# Nanobody variants against a bacterial cold shock domain-containing protein

Target protein: MAERVKGRVKWFSRVKGYGFIQPDGEGAEDVFVHYSAIVGEGFRNLDEGERVEFTIEDSPKGPQAANVVKLQE

Starting nanobody binder, numbered sequentially along the chain: QVQLVESGGGLVQPGGSLRLSCAASGFTLSDYDVNWYRQVPGQGLEWVTSIFTDGGTLYADSVKGRFTVSRDNPKSTVSLQMNSLKPEDTGVYYCMAVKDGDPRLIHWGQGTQVTVSS

Modelled complex:
Amino acid sequence: MAERVKGRVKWFSRVKGYGFIQPDGEGAEDVFVHYSAIVGEGFRNLDEGERVEFTIEDSPKGPQAANVVKLQE
Amino acid sequence: QVQLVESGGGLVQPGGSLRLSCAASGFTLSDYDVNWYRQVPGQGLEWVTSIFTDGGTLYADSVKGRFTVSRDNPKSTVSLQMNSLKPEDTGVYYCMAVKDGDPRLIHWGQGTQVTVSS
């Protein structure tokens, strides 16, 4: 079961293709995001401070963002 | 067998220093970015710092100026120098190696405890 959460990109490296998202809410844990989790065609990158909506997938490797959608404005 | 092992944790007084080490065996660490996380009791994992394959670094605002990450590719190690430690730095510190940002090519260490207490 994957609830959609909103958050803000903490940082993302275009060169390395990954970064971290800070979910909304006090004390929420930072979530790894790989560029392949970004929905859409074209530029699969994120900018620092960008608003996003995503799901968090738990794994032995830690929480990972999935189905990341950029929220405009 | 692939291993990534943290060491150097311990008990230290506020204002003190520790140097953590993250040692790899069974894979070529120079091909991997290394990320440090910490887990404070009762909270989730917090990203602390990254060191990339080209030597570039990033730091969380909470540790900038106090922590320094470095890598020694011939020794297959990454080090985290932690200065001016505060009680809020207490937690289990994990290193994680990732190749090409690919979540399928991730190796985690088992963690080393850092306790900052007077």

All structures and binding effects here are computed, not measured.

## Leucine at 103, glutamate at 104, arginine at 106

The binder's CDR3 takes leucine in place of Pro103, glutamate in place of Arg104 and arginine in place of Ile106. Pro103 rests on target His34, Arg104 has no steady contact, and Ile106 packs against and makes a backbone hydrogen bond with target Lys61. Is this a gain, a loss or neutral for binding?

Prediction: Gain, and this variant becomes the baseline. Leu103 touches target Gly17, Tyr18 and His34, and Glu104 forms a salt bridge with target Lys61. Arg106 lies against target Phe32 and, despite their like charges, Lys61, while hydrogen-bonding to target Gln64. Binder Asp100 gains a salt bridge to target Lys16, and binder Gly101 loses its bond to target His34. No single substitution can be credited.

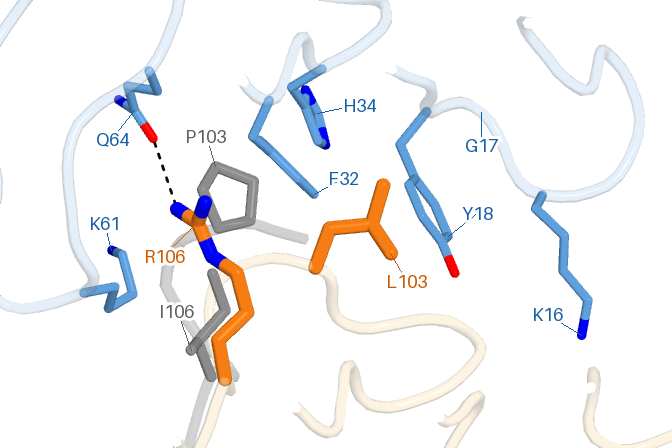
Leu103 and Arg106 near target Tyr18, Phe32, His34, Lys61 and Gln64, with old side chains gray, new ones orange and target residues blue. Throughout, dashed lines are the polar contacts of just the one model drawn; a bond that most other predictions lack is treated as absent in the text.

## Tyrosine at 33, glutamate at 52 and 106

This variant has tyrosine in place of Asp33 (CDR1) and glutamate in place of both Phe52 (CDR2) and Arg106. Asp33 bonds to target Lys16 and Tyr18, Phe52 packs against target Trp11 and Lys16, and Arg106 meets target Phe32, Lys61 and Gln64. Would the grip tighten or loosen?

Prediction: Loosen greatly. No reliable binding arrangement emerges, possibly because a salt bridge and aromatic packing are removed together.

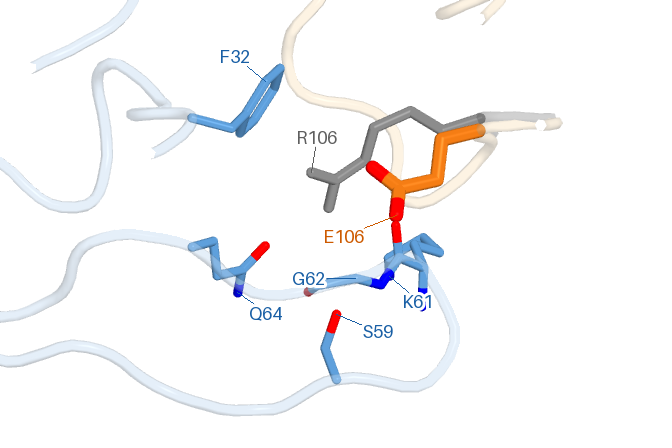
Glu106 overlaid on the earlier pose, near target Phe32, Lys61 and Gln64.

## Phenylalanine at 58

CDR2 takes phenylalanine in place of Leu58, which leans on target Trp11. A colleague thinks this variant binds more poorly than the baseline. Is that so?

Prediction: Yes, it binds more poorly, and its placement is uncertain. A rigid ring may fit less readily beside the tryptophan.

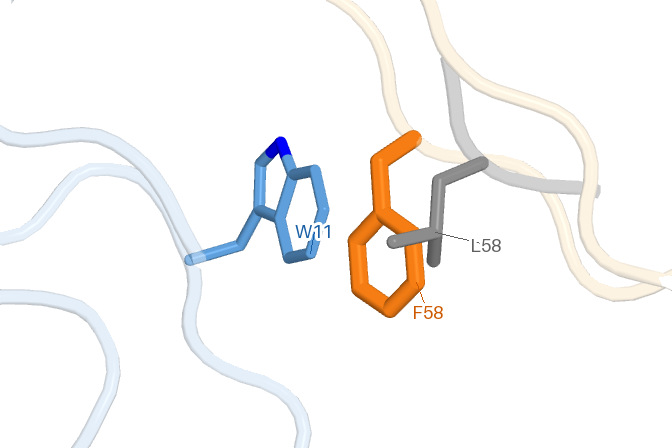
Phenylalanine in place of Leu58, beside target Trp11.

## Arginine at 53, glutamate at 100

The binder takes arginine in place of Thr53 (CDR2) and glutamate in place of Asp100 (CDR3). Both old residues engage target Lys16, through a hydrogen bond and a salt bridge respectively. Gain, loss or neutral?

Prediction: Loss, with no dependable model of the complex. Arginine might repel the lysine, or the longer acid might be misaligned.

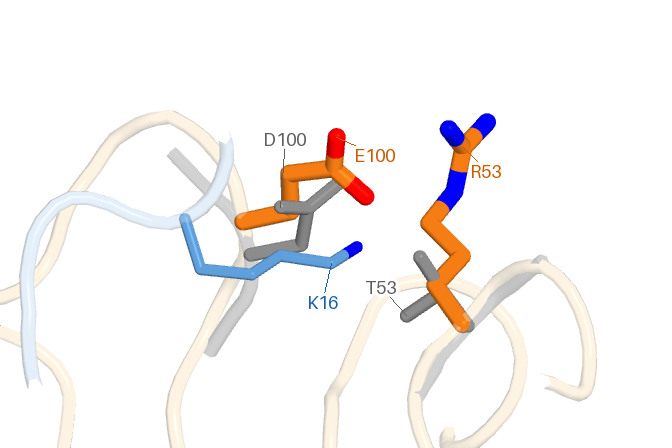
Arg53 and Glu100 with target Lys16.

## Aspartate at 52

Here aspartate stands in place of Phe52, whose ring lies against target Trp11 and Lys16. Does the hold tighten or loosen?

Prediction: It loosens sharply, and the docking is unresolved. Even with a lysine nearby, a small acid apparently cannot replace the broad nonpolar surface of the ring.

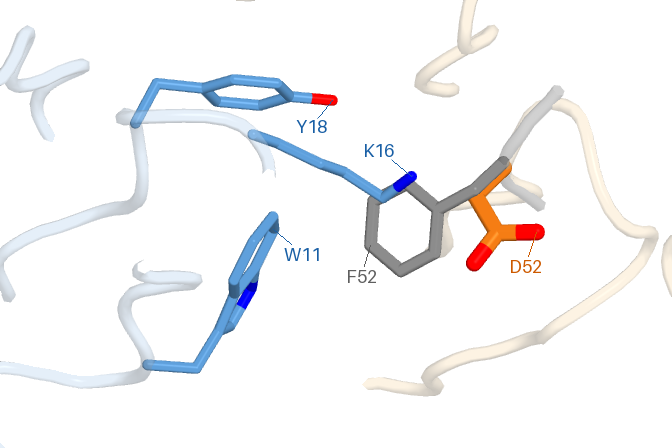
Aspartate in place of Phe52, near target Trp11, Lys16 and Tyr18.

## Arginine at 58

This variant has arginine in place of Leu58, a neighbor of target Trp11. Is a colleague right to expect poorer binding?

Prediction: No, it binds more strongly and becomes the baseline. Arg58 also packs against the tryptophan, so the contacts alone do not explain the gain. A cation–π attraction between the positive charge and the ring is plausible.

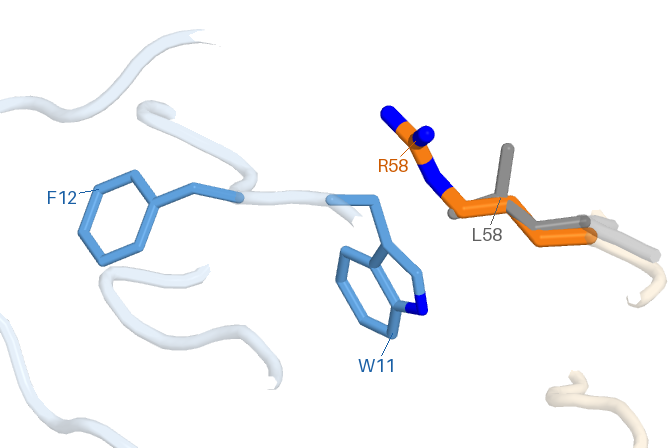
Arginine in place of Leu58, near target Trp11 and Phe12.

## Phenylalanine at 103, isoleucine at 106

CDR3 takes phenylalanine in place of Leu103, which touches target His34, and isoleucine in place of Arg106, which contacts target Phe32, Lys61 and Gln64. Is this a gain, a loss or neutral?

Prediction: Loss. Phe103 still touches the histidine, but Ile106 keeps only target Lys61. Losing arginine's reach and hydrogen bond is a likely cause, though Phe103 may contribute.

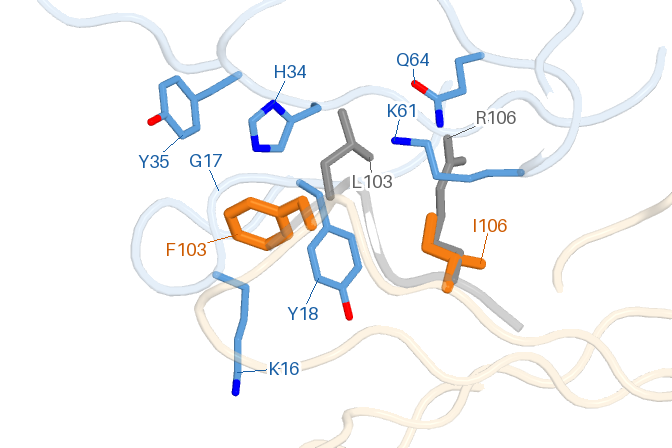
Phe103 and Ile106 near target Tyr18, His34, Lys61 and Gln64.

## Serine at 52, threonine at 103, phenylalanine at 105

The substitutions are serine in place of Phe52, threonine in place of Leu103 and phenylalanine in place of Leu105. Phe52 covers target Trp11 and Lys16, Leu103 meets target His34, and Leu105 has no steady partner. Tighter or looser?

Prediction: Much looser, without a trustworthy pose. Removing the ring at 52 may be enough, as the aspartate variant suggests.

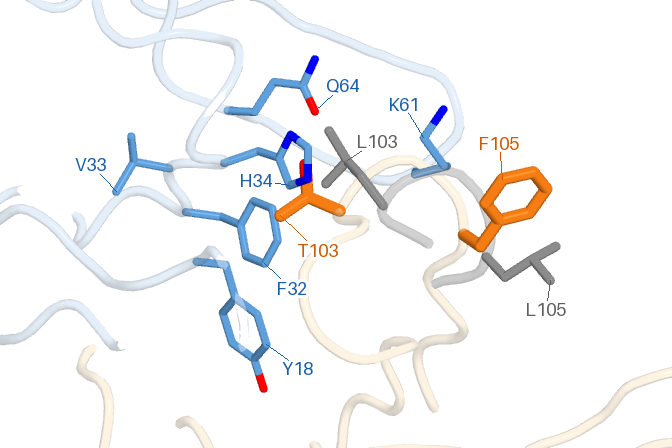
Thr103 and Phe105 overlaid on the earlier pose, near target Tyr18, Phe32 and His34.

## Glycine at 50, proline at 103

The binder takes glycine in place of Ser50 (CDR2), which grazes target Trp11, and proline in place of Leu103, which rests on target His34. A colleague expects weaker binding than the baseline. Do you agree?

Prediction: No, it binds far more strongly, and both substitutions are carried forward. Gly50 has no steady contact, while the restored Pro103 packs against target Phe32, His34 and Gln64. New hydrogen bonds join binder Asn35 to target Tyr18, the backbone of binder Leu45 to target Glu29, and binder Arg106 to the backbone of target Lys61. Binder Asp100 loses its salt bridge. Glycine may make room while proline stiffens CDR3, but their effects cannot be separated.

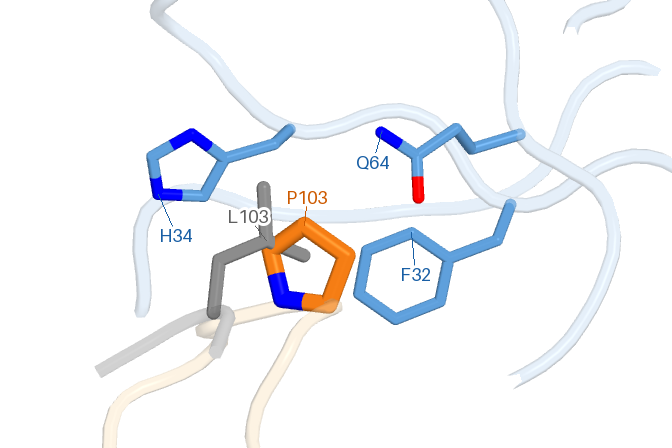
Proline in place of Leu103, near target Phe32, His34 and Gln64.

## Arginine at 33, tyrosine at 52, serine at 58

This variant has arginine in place of Asp33, tyrosine in place of Phe52 and serine in place of Arg58. Asp33 bonds to target Lys16 and Tyr18, Phe52 touches both of these and target Trp11, and Arg58 also meets that tryptophan. Gain, loss or neutral?

Prediction: A large loss, with no settled arrangement. Reversing the charge beside target Lys16 is one suspect, but the other substitutions could also matter.

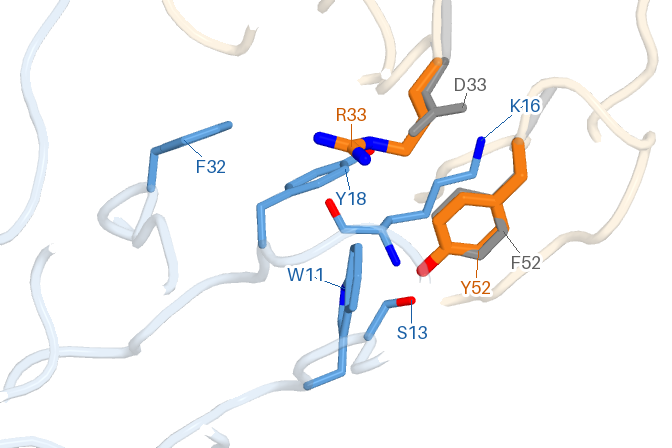
Arg33 and Tyr52 overlaid on the earlier pose, near target Trp11, Lys16 and Tyr18.

## Isoleucine at 58

CDR2 takes isoleucine in place of Arg58, which lies against target Trp11. Would this tighten or loosen the grip?

Prediction: Loosen it greatly. Ile58 still touches the ring, but the hydrogen bonds from binder Leu45 to target Glu29 and from binder Arg106 to the backbone of target Lys61 disappear. Nonpolar contact seems a poor substitute for a flexible, positive side chain here.

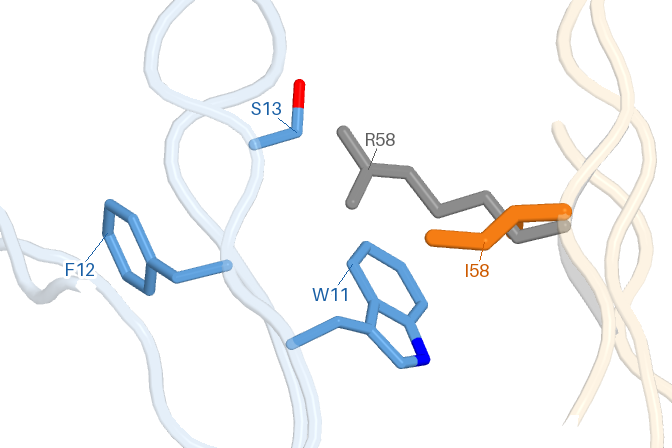
Isoleucine in place of Arg58, near target Trp11, Phe12 and Ser13.

## Leucine at 35

CDR1 takes leucine in place of Asn35, which hydrogen-bonds to target Tyr18 and packs against target Phe20. Does it bind more poorly, as a colleague believes?

Prediction: Yes, far more poorly. Leu35 keeps the packing but cannot make the hydrogen bond, and binder Trp47 loses contact with target Asp30. Since the two side chains are similar in size, the polar amide probably matters.

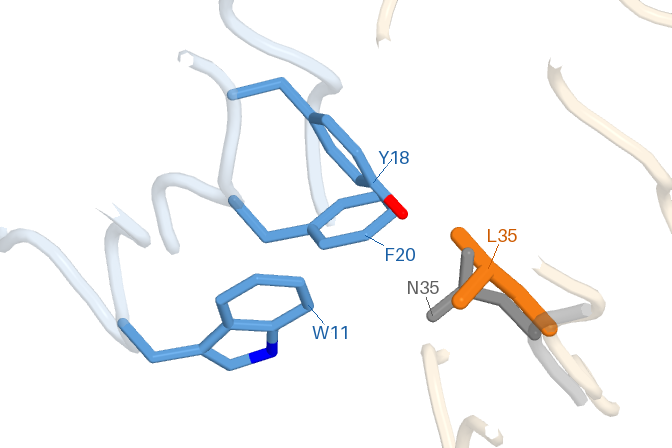
Leucine in place of Asn35, near target Trp11, Tyr18 and Phe20.

## Proline at 33

Here proline stands in place of Asp33, which forms a salt bridge with target Lys16 and a hydrogen bond with target Tyr18. Is this a gain, a loss or neutral?

Prediction: A large loss, and the binder cannot be placed reliably. Proline's side chain can make neither bond and may also distort the binder's backbone.

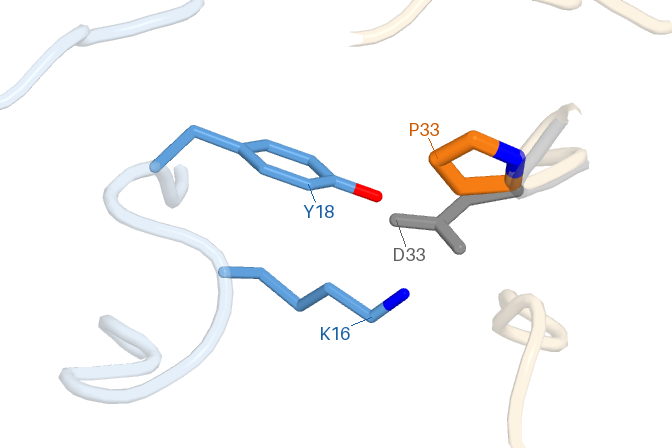
Pro33 overlaid on the earlier pose, near target Lys16 and Tyr18.

## Glutamate at 58, aspartate at 99, valine at 105

The binder takes glutamate in place of Arg58, aspartate in place of Lys99 and valine in place of Leu105. Arg58 rests on target Trp11, while the two CDR3 residues have no steady contacts. Tighter or looser?

Prediction: Much looser. Glu58 only brushes the tryptophan, and Asp99 and Val105 remain unengaged. Binder Met96, Val98 and Pro103 all leave target Phe32, although binder Asp100, Pro103 and Glu104 gain contacts with target Lys16, Tyr18 and His34 respectively. Both the charge reversal at 58 and the lost CDR3 packing may contribute.

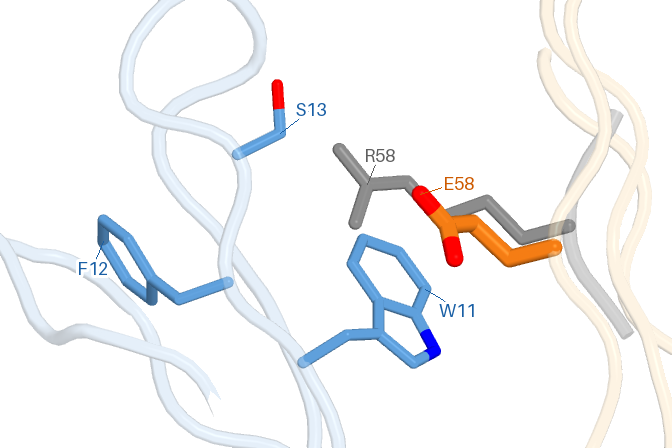
Glutamate in place of Arg58, near target Trp11, Phe12 and Ser13.

## Lysine at 106

CDR3 takes lysine in place of Arg106. In the baseline, this arginine packs against target Phe32, Lys61 and Gly62, and hydrogen-bonds to target Gln64 and the backbone of target Lys61, Gly62 and Pro63. A colleague expects poorer binding. What is your view?

Prediction: Your colleague is right, by a wide margin, and no convincing pose appears. Lysine keeps the charge but probably cannot reproduce the spread of hydrogen bonds from arginine's flat guanidinium group.

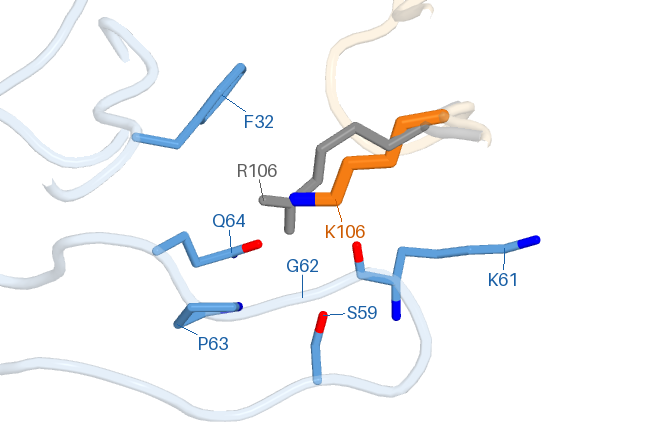
Lys106 overlaid on the earlier pose, near target Phe32, Lys61, Gly62, Pro63 and Gln64.

## Asparagine at 106

This variant has asparagine in place of Arg106, which lies against target Phe32 and bonds along the target's stretch from Lys61 to Gln64. Gain, loss or neutral?

Prediction: A large loss, with the binding geometry left uncertain. Asparagine can donate hydrogen bonds but is probably too short to reach the same partners.

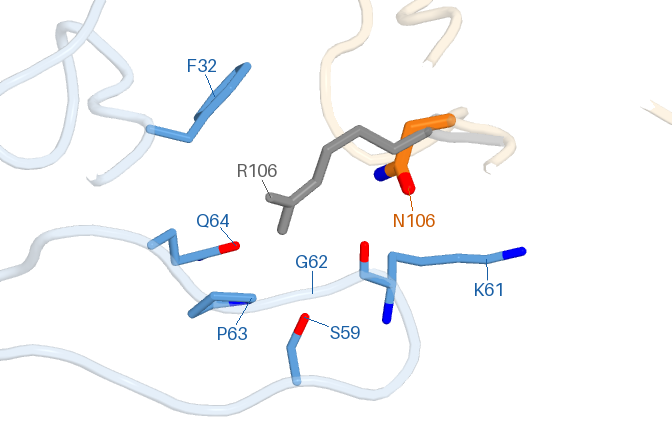
Asn106 overlaid on the earlier pose, near target Phe32, Lys61, Gly62, Pro63 and Gln64.

## Isoleucine at 52, tyrosine at 53

CDR2 takes isoleucine in place of Phe52, which contacts target Trp11, Lys16 and Tyr18, and tyrosine in place of Thr53, which hydrogen-bonds to that lysine. Would the hold tighten or loosen?

Prediction: Loosen greatly, leaving no credible pose. Isoleucine lacks the flat aromatic face, and tyrosine may be too long to preserve the bond. Either could be responsible.

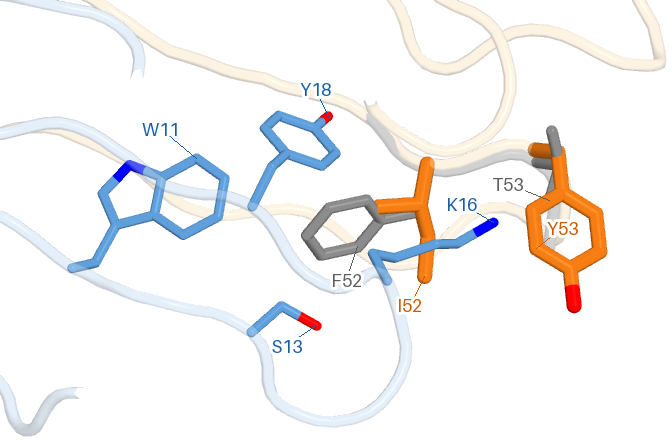
Ile52 and Tyr53 overlaid on the earlier pose, near target Trp11, Lys16 and Tyr18.

## Lysine at 58 and 104

The binder takes lysine in place of both Arg58 and Glu104. Arg58 packs against target Trp11, while Glu104 now only skims target Ser59, Lys61 and Gln64. Is a colleague right that binding weakens?

Prediction: No, binding is comparable, and the baseline stays. Lys58 keeps the tryptophan contact, Lys104 grazes target Lys61, and binder Leu45 loses its bond to target Glu29. This suggests that either positive side chain can serve at 58 and that 104 contributes little, unless the two effects cancel.

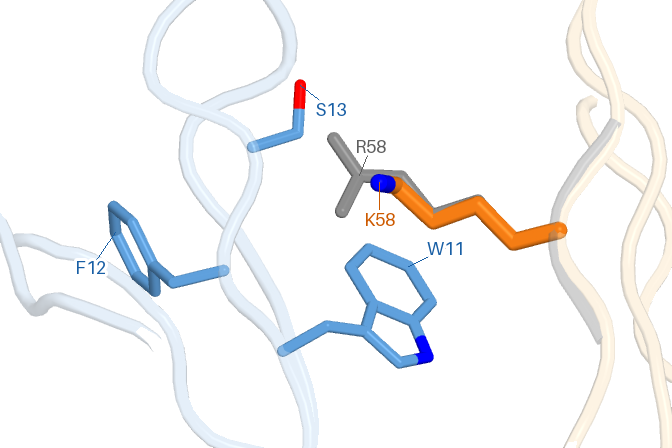
Lysine in place of Arg58, near target Trp11, Phe12 and Ser13.

## Leucine at 52, lysine at 106

This variant has leucine in place of Phe52, which meets target Trp11, Lys16 and Tyr18, and lysine in place of Arg106, which engages target Phe32 and Lys61 through Gln64. Gain, loss or neutral?

Prediction: A large loss, with no reliable placement. Lys106 alone already causes a large predicted loss, so this says little about Leu52.

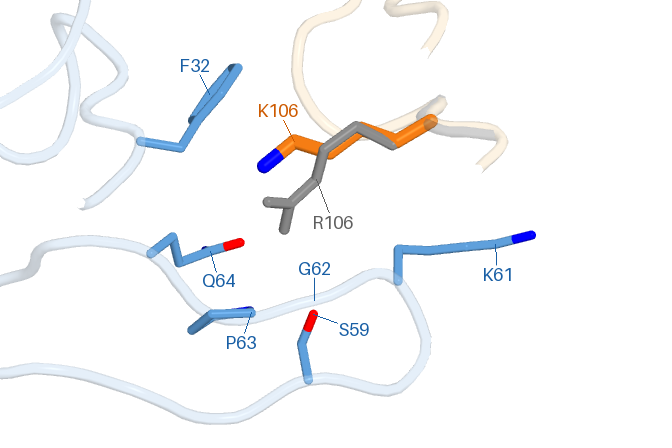
Lys106 overlaid on the earlier pose, near target Phe32, Lys61, Gly62, Pro63 and Gln64.

## The resulting design and what the target favors

The best design has glycine in place of Ser50, arginine in place of Leu58, glutamate in place of Arg104 and arginine in place of Ile106. It is predicted to bind far better than the starting nanobody, with a confidently modelled interface.

Final sequence: QVQLVESGGGLVQPGGSLRLSCAASGFTLSDYDVNWYRQVPGQGLEWVTGIFTDGGTRYADSVKGRFTVSRDNPKSTVSLQMNSLKPEDTGVYYCMAVKDGDPELRHWGQGTQVTVSS

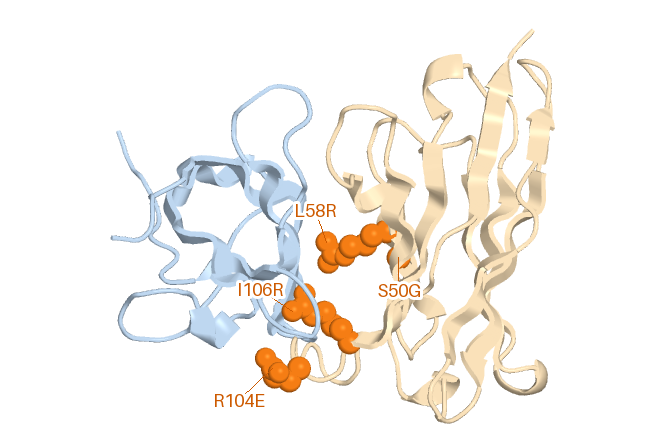
The final complex, with the target pale blue, the binder pale orange and side chains that differ from the start as orange spheres.

The predictions favor a binder that covers the target's aromatic strand residues Trp11, Tyr18, Phe20, Phe32 and His34 while supplying well-placed polar partners. Target Trp11 suits phenylalanine at binder position 52 and a long, positive side chain at 58. Target Lys16 and Tyr18 suit the short polar side chains of binder Asp33, Asn35 and Thr53. Binder Arg106 ties target Phe32 to the stretch from Lys61 to Gln64, while binder Met96, Val98 and Pro103 add nonpolar packing on that phenylalanine. Gly50 and Pro103 are favored as a pair, and position 104 appears tolerant.

The binder's framework also contributes in the model, although no variant tests it. Its Tyr37 and Trp47 pack against target Phe20, its Gln43, Gly44 and Leu45 meet the target loop from Gly27 to Asp30, and its Trp108 bonds to the backbone of target Lys61.

The predictions disfavor removing the acid at binder position 33, the amide at 35 or the ring at 52, placing isoleucine or phenylalanine at 58, and replacing Arg106, even with lysine.